Client: The site on this DUF4325 domain-containing protein from Clostridia mixes exposed greasy side chains with charged ones. How does a minibinder cover the former while satisfying the latter?
The target: MIILKNFGSHLTSRTLGKKVRLLILEKLNLSSPNSVILDFANVEMASHSFCDEAFGKLLKEVGLERFKRSIKFWNCSEEIESTIRFVLKERLMEEKELCATC
The starting binder: PRELPEGFGLSEEQILRHAKLHIRDIIKDLIEEGRAEGKSKKEIKKEVIEYLSTRASRRLRKVFRQFRKEFEKEIDELLNQ

Modelled complex:
Amino acid sequence: MIILKNFGSHLTSRTLGKKVRLLILEKLNLSSPNSVILDFANVEMASHSFCDEAFGKLLKEVGLERFKRSIKFWNCSEEIESTIRFVLKERLMEEKELCATC
Amino acid sequence: PRELPEGFGLSEEQILRHAKLHIRDIIKDLIEEGRAEGKSKKEIKKEVIEYLSTRASRRLRKVFRQFRKEFEKEIDELLNQ
Repeated sequence: MIILKNFGSHLTSRTLGKKVRLLILEKLNLSSPNSVILDFANVEMASHSFCDEAFGKLLKEVGLERFKRSIKFWNCSEEIESTIRFVLKERLMEEKELCATC
Repeated sequence: PRELPEGFGLSEEQILRHAKLHIRDIIKDLIEEGRAEGKSKKEIKKEVIEYLSTRASRRLRKVFRQFRKEFEKEIDELLNQ
């Protein structure tokens, strides 16, 4: 479990997003076959830059199947959830662009 | 708590809203970084436009191009703060 409030109530930097992404990857490698839980309790805001760096790029690295199986989002506000959905969709569309038959 | 999966749940209008917000985040980030490096307003603006025109994702590039004048005004306003 990663408690995101430990990084602050406003998650707004690309640098922070990268830190979170690397932490998720570390936990996935150490805890097989465990999922990684991301707890957004008391997080008031997560920017698009943060979400893309933390989760969008994570999706590209581990692939959709593993992402869906291993990554769980808890206690997201509606706006944070919407932001995450957007950045993930954009990264999935990039995958289709790279694949001629996709 | 919704699952990522199926249907993402975003209308075309919401997708455009999120794309514009992401562009604004990038503008703010790049201006802040450029100021910390001591770059001039002109140099920072050039780098912001170059990134959003060439290196950003396909959707962000398309939306930036479509609303170019509005975003350039926002860039200028933030640079003058």

Consultant: We can compare each variant with the parent, the best design so far. All structures and binding outcomes here are predicted, not measured.

Client: Binder Arg2 and Glu37 make no lasting target contact. Is Arg2Pro/Glu37Ala worth pursuing?

Consultant: Not for binding; the prediction is about unchanged, so the parent stays. Pro2 only grazes target Lys72 and Phe73, and Ala37 makes no steady contact.

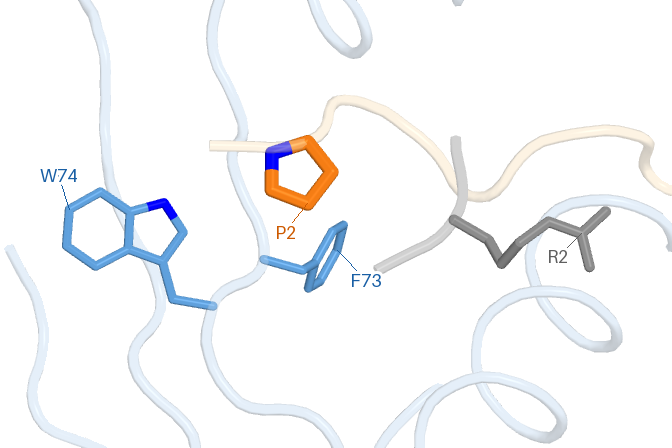
Arg2Pro near target Phe73 and Trp74, with the old side chain gray, the new one orange and target residues blue. The close-ups each come from a single predicted structure, whose polar contacts are dashed; the text counts only contacts that most of the models share.

Client: Binder Ile15 brushes target Phe86 and Lys89. Binder His18 hydrogen-bonds to His48 and Ser82 and rests against Phe86. Does Ile15Leu/His18Tyr do anything to binding?

Consultant: Yes, it greatly weakens predicted binding, leaving no reliable pose. Tyrosine may fit histidine's polar niche poorly, but this step cannot separate the mutations.

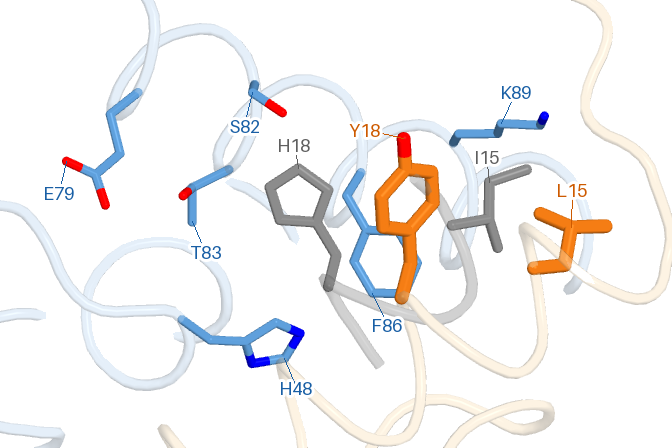
Ile15Leu/His18Tyr with target His48, Ser82, Phe86 and Lys89.

Client: Is Pro5Tyr/His18Asn better, worse or the same? It replaces that histidine and a binder proline that skims target Arg85.

Consultant: Worse, as predicted, with no dependable placement. Asparagine can hydrogen-bond but lacks a ring to lay against target Phe86. Losing proline's rigidity could also matter.

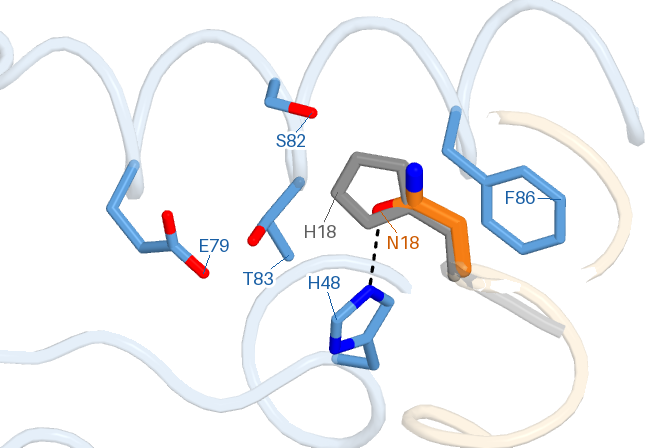
His18Asn with target His48, Ser82 and Phe86.

Client: Binder Leu4 leans on target Phe73, and Leu10 on Arg85 and Phe86. Which way does Leu4Asn/Leu10Lys push binding?

Consultant: Downward in the prediction, and the pose is uncertain. Polar replacements probably cover those aromatic rings poorly, though either mutation could be responsible.

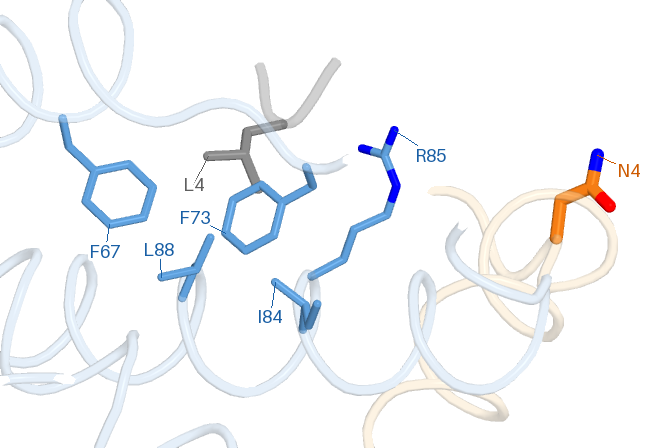
Leu4Asn, laid onto the parent's pose, with target Phe73, Ile84 and Arg85.

Client: Is His18Phe alone worth pursuing, at the position touching target His48, Ser82 and Phe86?

Consultant: No, it is predicted to bind far worse, without a trustworthy pose. Phenylalanine keeps a ring but cannot make histidine's hydrogen bonds. Taken with the tyrosine and asparagine variants, this suggests a need for a compact, polar ring.

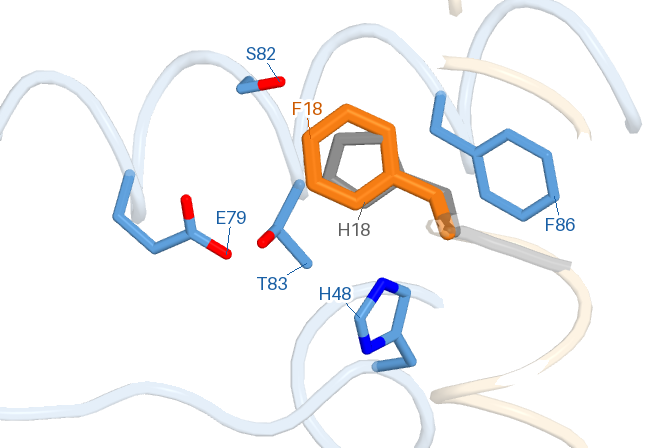
His18Phe, laid onto the parent's pose, with target His48, Ser82 and Phe86.

Client: Binder Glu3 has no steady partner, and His22 lies against target His48 and Asp52. Does Glu3Asp/His22Phe affect binding?

Consultant: Yes, it strengthens predicted binding and becomes the parent. Asp3 forms a salt bridge with target Lys72, while Phe22 keeps histidine's neighbours. The charge pair, the greasier ring or both may help.

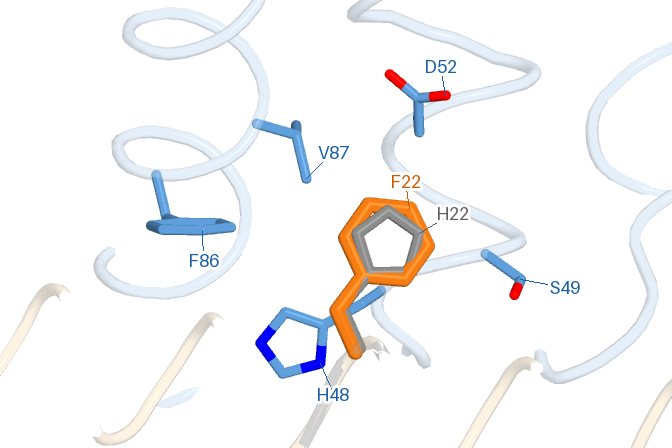
His22Phe with target His48, Asp52, Phe86 and Val87.

Client: In this parent, Pro1 touches target Trp74, and Leu4 touches Phe73, Glu81, Ile84 and Arg85. How does Pro1Ser/Leu4Ile compare?

Consultant: Better, by prediction, so both mutations carry forward. Ser1 only brushes target Phe73 and Trp74. Ile4 keeps leucine's contacts and adds a backbone hydrogen bond to Arg85, while binder Pro5 reaches target Phe67 and Lys68. The loop may settle more snugly.

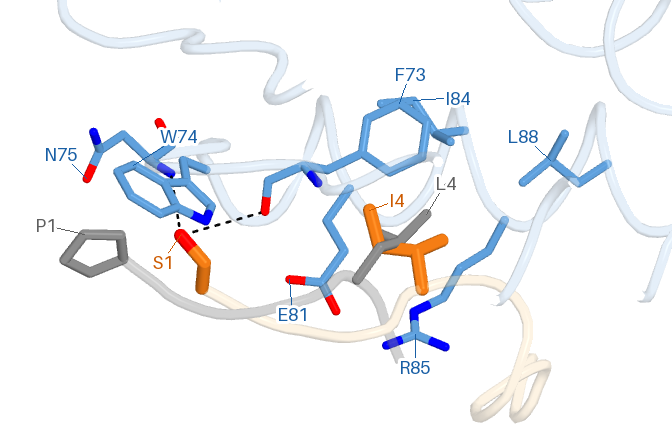
Pro1Ser/Leu4Ile with target Phe73, Trp74, Ile84 and Arg85.

Client: Binder Glu6 forms a salt bridge with target Lys68, and Asp25 hydrogen-bonds to the backbone of His48 and Ser49. Where does Glu6Tyr/Asp25Ser send binding?

Consultant: Upward in the model, giving a new parent. Tyr6 rests on target Arg85, and Ser25 keeps the bond to Ser49. Binder Phe22 gains target Val87, although Ile4 loses its bond to Arg85. A small, neutral serine may sit more comfortably near the target's acidic Asp52, but this step alone cannot assign credit.

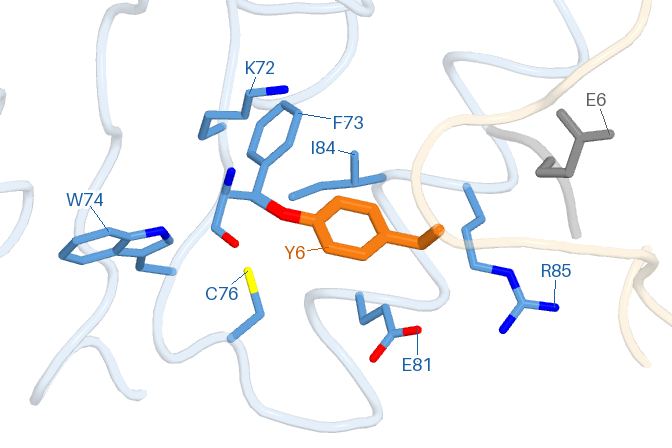
Glu6Tyr, with the old binder laid onto the new pose, near target Glu81, Ile84 and Arg85.

Client: Binder Asp29 hydrogen-bonds to target Ser49 and the backbone of Arg14. Binder Arg59 lies against Phe86 and forms a salt bridge with Glu90. Is Asp29Leu/Arg59Asn worth pursuing?

Consultant: No, its predicted binding is much worse. Leu29 touches target Arg14 but loses both hydrogen bonds. Asn59 hydrogen-bonds to Glu90, without the salt bridge or the Phe86 contact. Removing either charge could be costly.

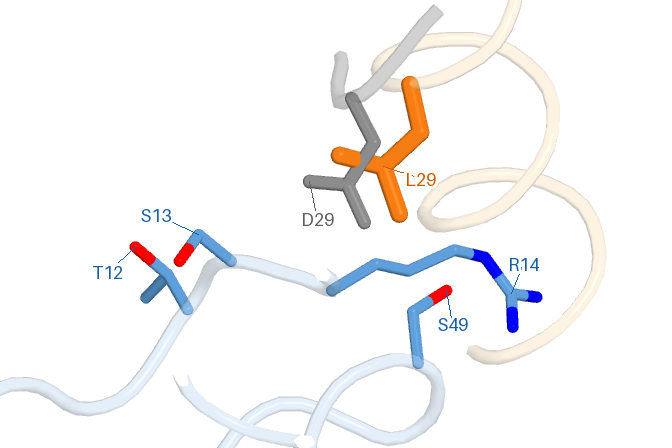
Asp29Leu with target Arg14 and Ser49.

Client: Does Ser1Ile/Arg59Tyr change binding? Binder Ser1 now has no steady contact, while Arg59 has target Phe86 and Glu90.

Consultant: Yes, it sharply weakens modelled binding. Ile1 finds no lasting partner, and Tyr59 hardly reaches target Glu90. Both variants lacking Arg59 suffer, which suggests its long, positive side chain matters, though neither isolates it.

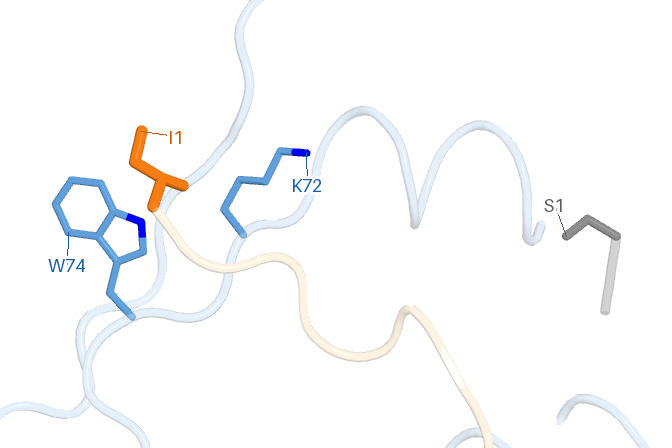
Ser1Ile, with the old binder laid onto the new pose, near target Lys72 and Trp74.

Client: Binder Phe8 makes a backbone hydrogen bond to target Arg85, and Phe22 touches His48, Ser49, Asp52, Phe86 and Val87. Is Phe8Val/Phe22Met better, worse or the same?

Consultant: Worse, the prediction says. Val8 merely grazes target Arg85, and Met22 loses Ser49 and Val87. Both replacements are smaller, so reduced coverage is a plausible cause.

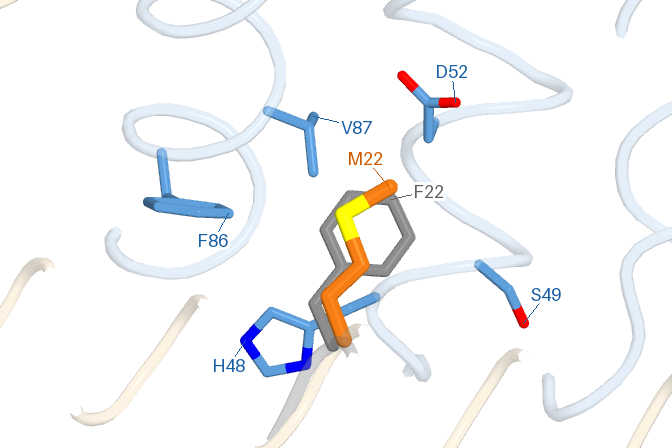
Phe22Met with target His48, Ser49, Asp52, Phe86 and Val87.

Client: Binder Leu10 and His18 both touch target Phe86, and the histidine still bonds to His48 and Ser82. In which direction does Leu10Trp/His18Tyr move binding?

Consultant: Downward, as modelled. Both new rings touch target Phe86, but the pose shifts and position 18 loses its hydrogen bonds. Binder Arg17 also loses its salt bridge to target Glu79. The added bulk may displace the helix.

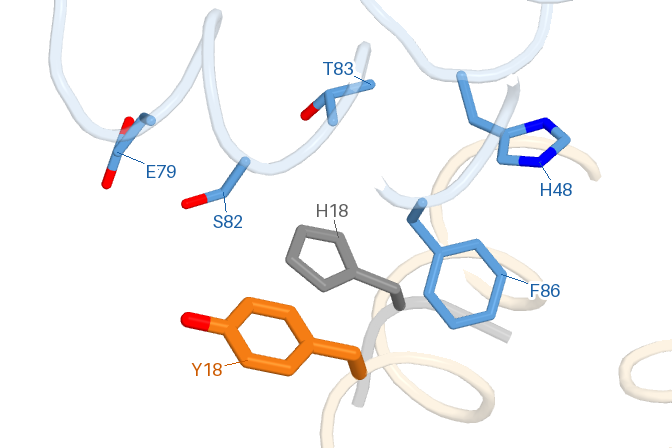
His18Tyr with target His48, Glu79, Ser82 and Phe86.

Client: Binder Leu21 leans on target His48, beside Phe22's patch spanning His48 to Val87. Is Leu21Tyr/Phe22Lys worth pursuing?

Consultant: No, it is expected to bind far worse, and no convincing pose emerges. Lysine might seem suited to target Asp52, but it would probably bury a charge beside Phe86 and Val87. Tyr21 may also crowd His48.

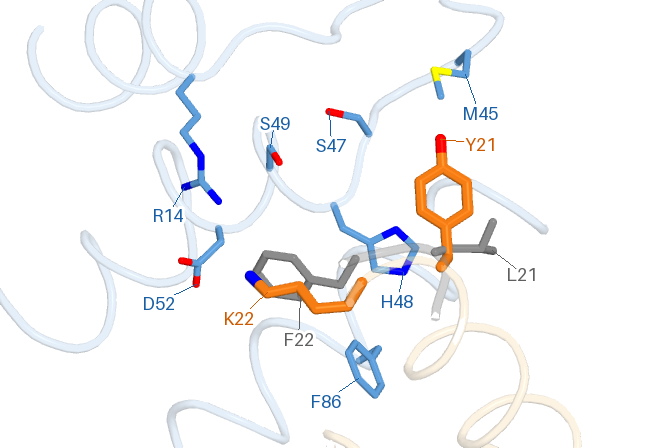
Leu21Tyr/Phe22Lys with target His48, Asp52 and Phe86.

Client: Binder Tyr6 rests on target Arg85. Does Tyr6Glu, restoring the starting residue, do anything?

Consultant: Yes, it strengthens predicted binding and becomes the parent. Glu6 has no steady contact, so its own interactions don't explain this. The pose shifts: binder Phe22 gains target Glu90 and Arg91, and Ser25 bonds to Arg14, while binder His18 loses its bond to Ser82 and Leu10 leaves Phe86. With position 6 restored, the earlier gain points to Asp25Ser.

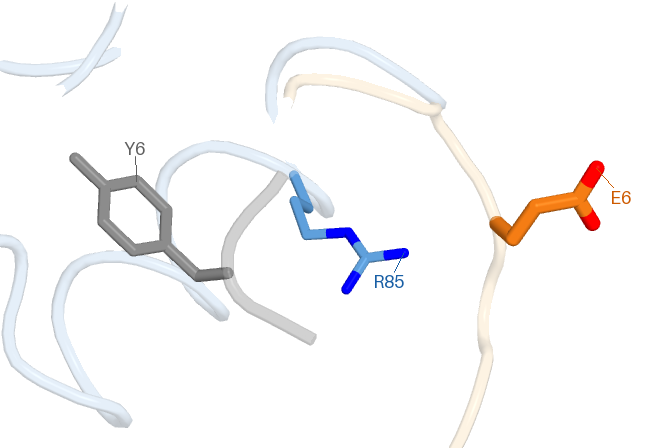
Tyr6Glu, with the old binder laid onto the new pose, near target Arg85.

Client: Binder Phe22 now touches target Asp52, Phe86, Val87, Glu90 and Arg91. How does Phe22Met alone compare?

Consultant: Much worse in the prediction. The pose moves, and Met22 touches target His48, Asp52 and Phe86 but misses the other three. Binder Ser25 loses its bond to target Arg14. Methionine is also hydrophobic, so the ring's broad, rigid shape probably matters.

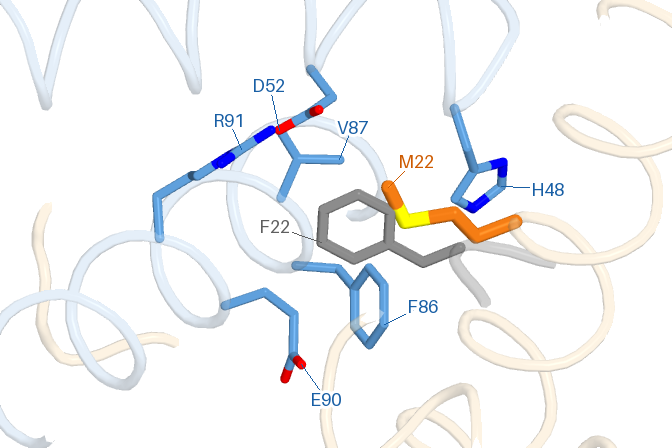
Phe22Met with target Asp52, Phe86, Val87, Glu90 and Arg91.

Client: Binder Ile26 just brushes target Arg14 and Arg91. Which way does Ile26Tyr push binding?

Consultant: Downward, by prediction, so the parent stays. Tyr26 lies against target Arg14, but the pose shifts: binder Phe22 loses Glu90 and Arg91, and Ser25 loses Arg14. The larger ring seems to gain its contact at its neighbours' expense.

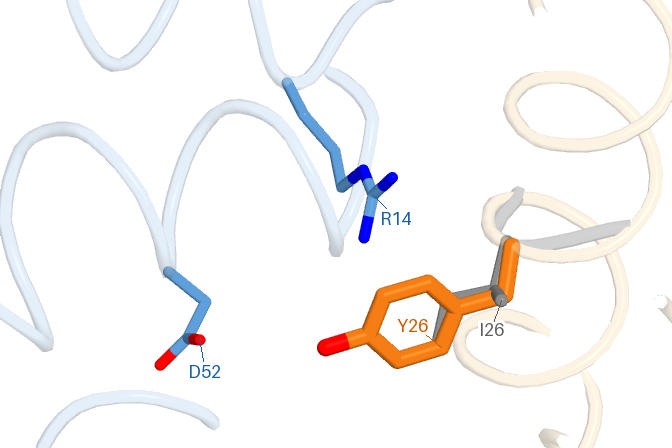
Ile26Tyr, with the old binder laid onto the new pose, near target Arg14 and Asp52.

Client: Which design is best overall?

Consultant: The one carrying Pro1Ser/Glu3Asp/Leu4Ile/His22Phe/Asp25Ser. It is predicted to bind far better than the start, with a confidently modelled interface.
Its sequence: SRDIPEGFGLSEEQILRHAKLFIRSIIKDLIEEGRAEGKSKKEIKKEVIEYLSTRASRRLRKVFRQFRKEFEKEIDELLNQ

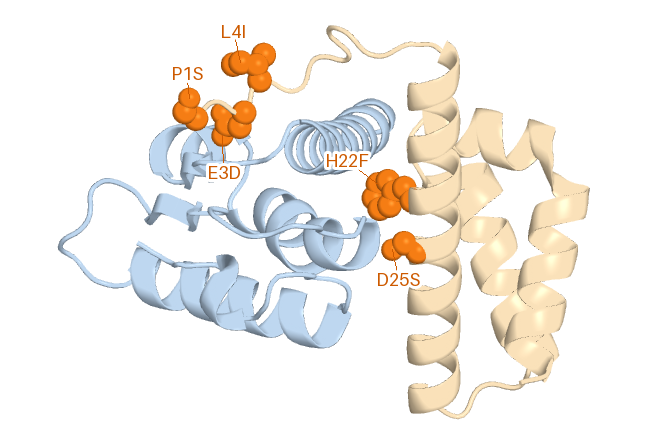
The final complex, with the target pale blue, the binder pale orange and side chains that differ from the start as orange spheres.

Client: So what does this target want from a binder?

Consultant: The predictions favor a hydrophobic centre with matched polar partners around it. On the binder's first helix, Phe22 supplies a broad ring over target Phe86 and Val87. His18 offers a compact, polar ring that bonds to target His48 and touches Phe86. Small, neutral Ser25 bonds to target Arg14 and Ser49. Binder Ala19 and Leu60 help cover target Phe86, and Leu21 covers His48.

Around that centre, they favor complementary charges: binder Asp29 for target Arg14 and Lys57, and binder Arg17, Arg59 and Arg61 for target Glu79, Glu90 and Glu97 respectively. These pairs rest on modelled contacts and combined mutations, so they are less certain.

The predictions argue against phenylalanine at binder position 18, methionine at 22, and tyrosine at 6 or 26. More tentatively, they disfavor other replacements of His18, lysine at 22, polar residues at 4 and 10, and removing the charges at 29 and 59.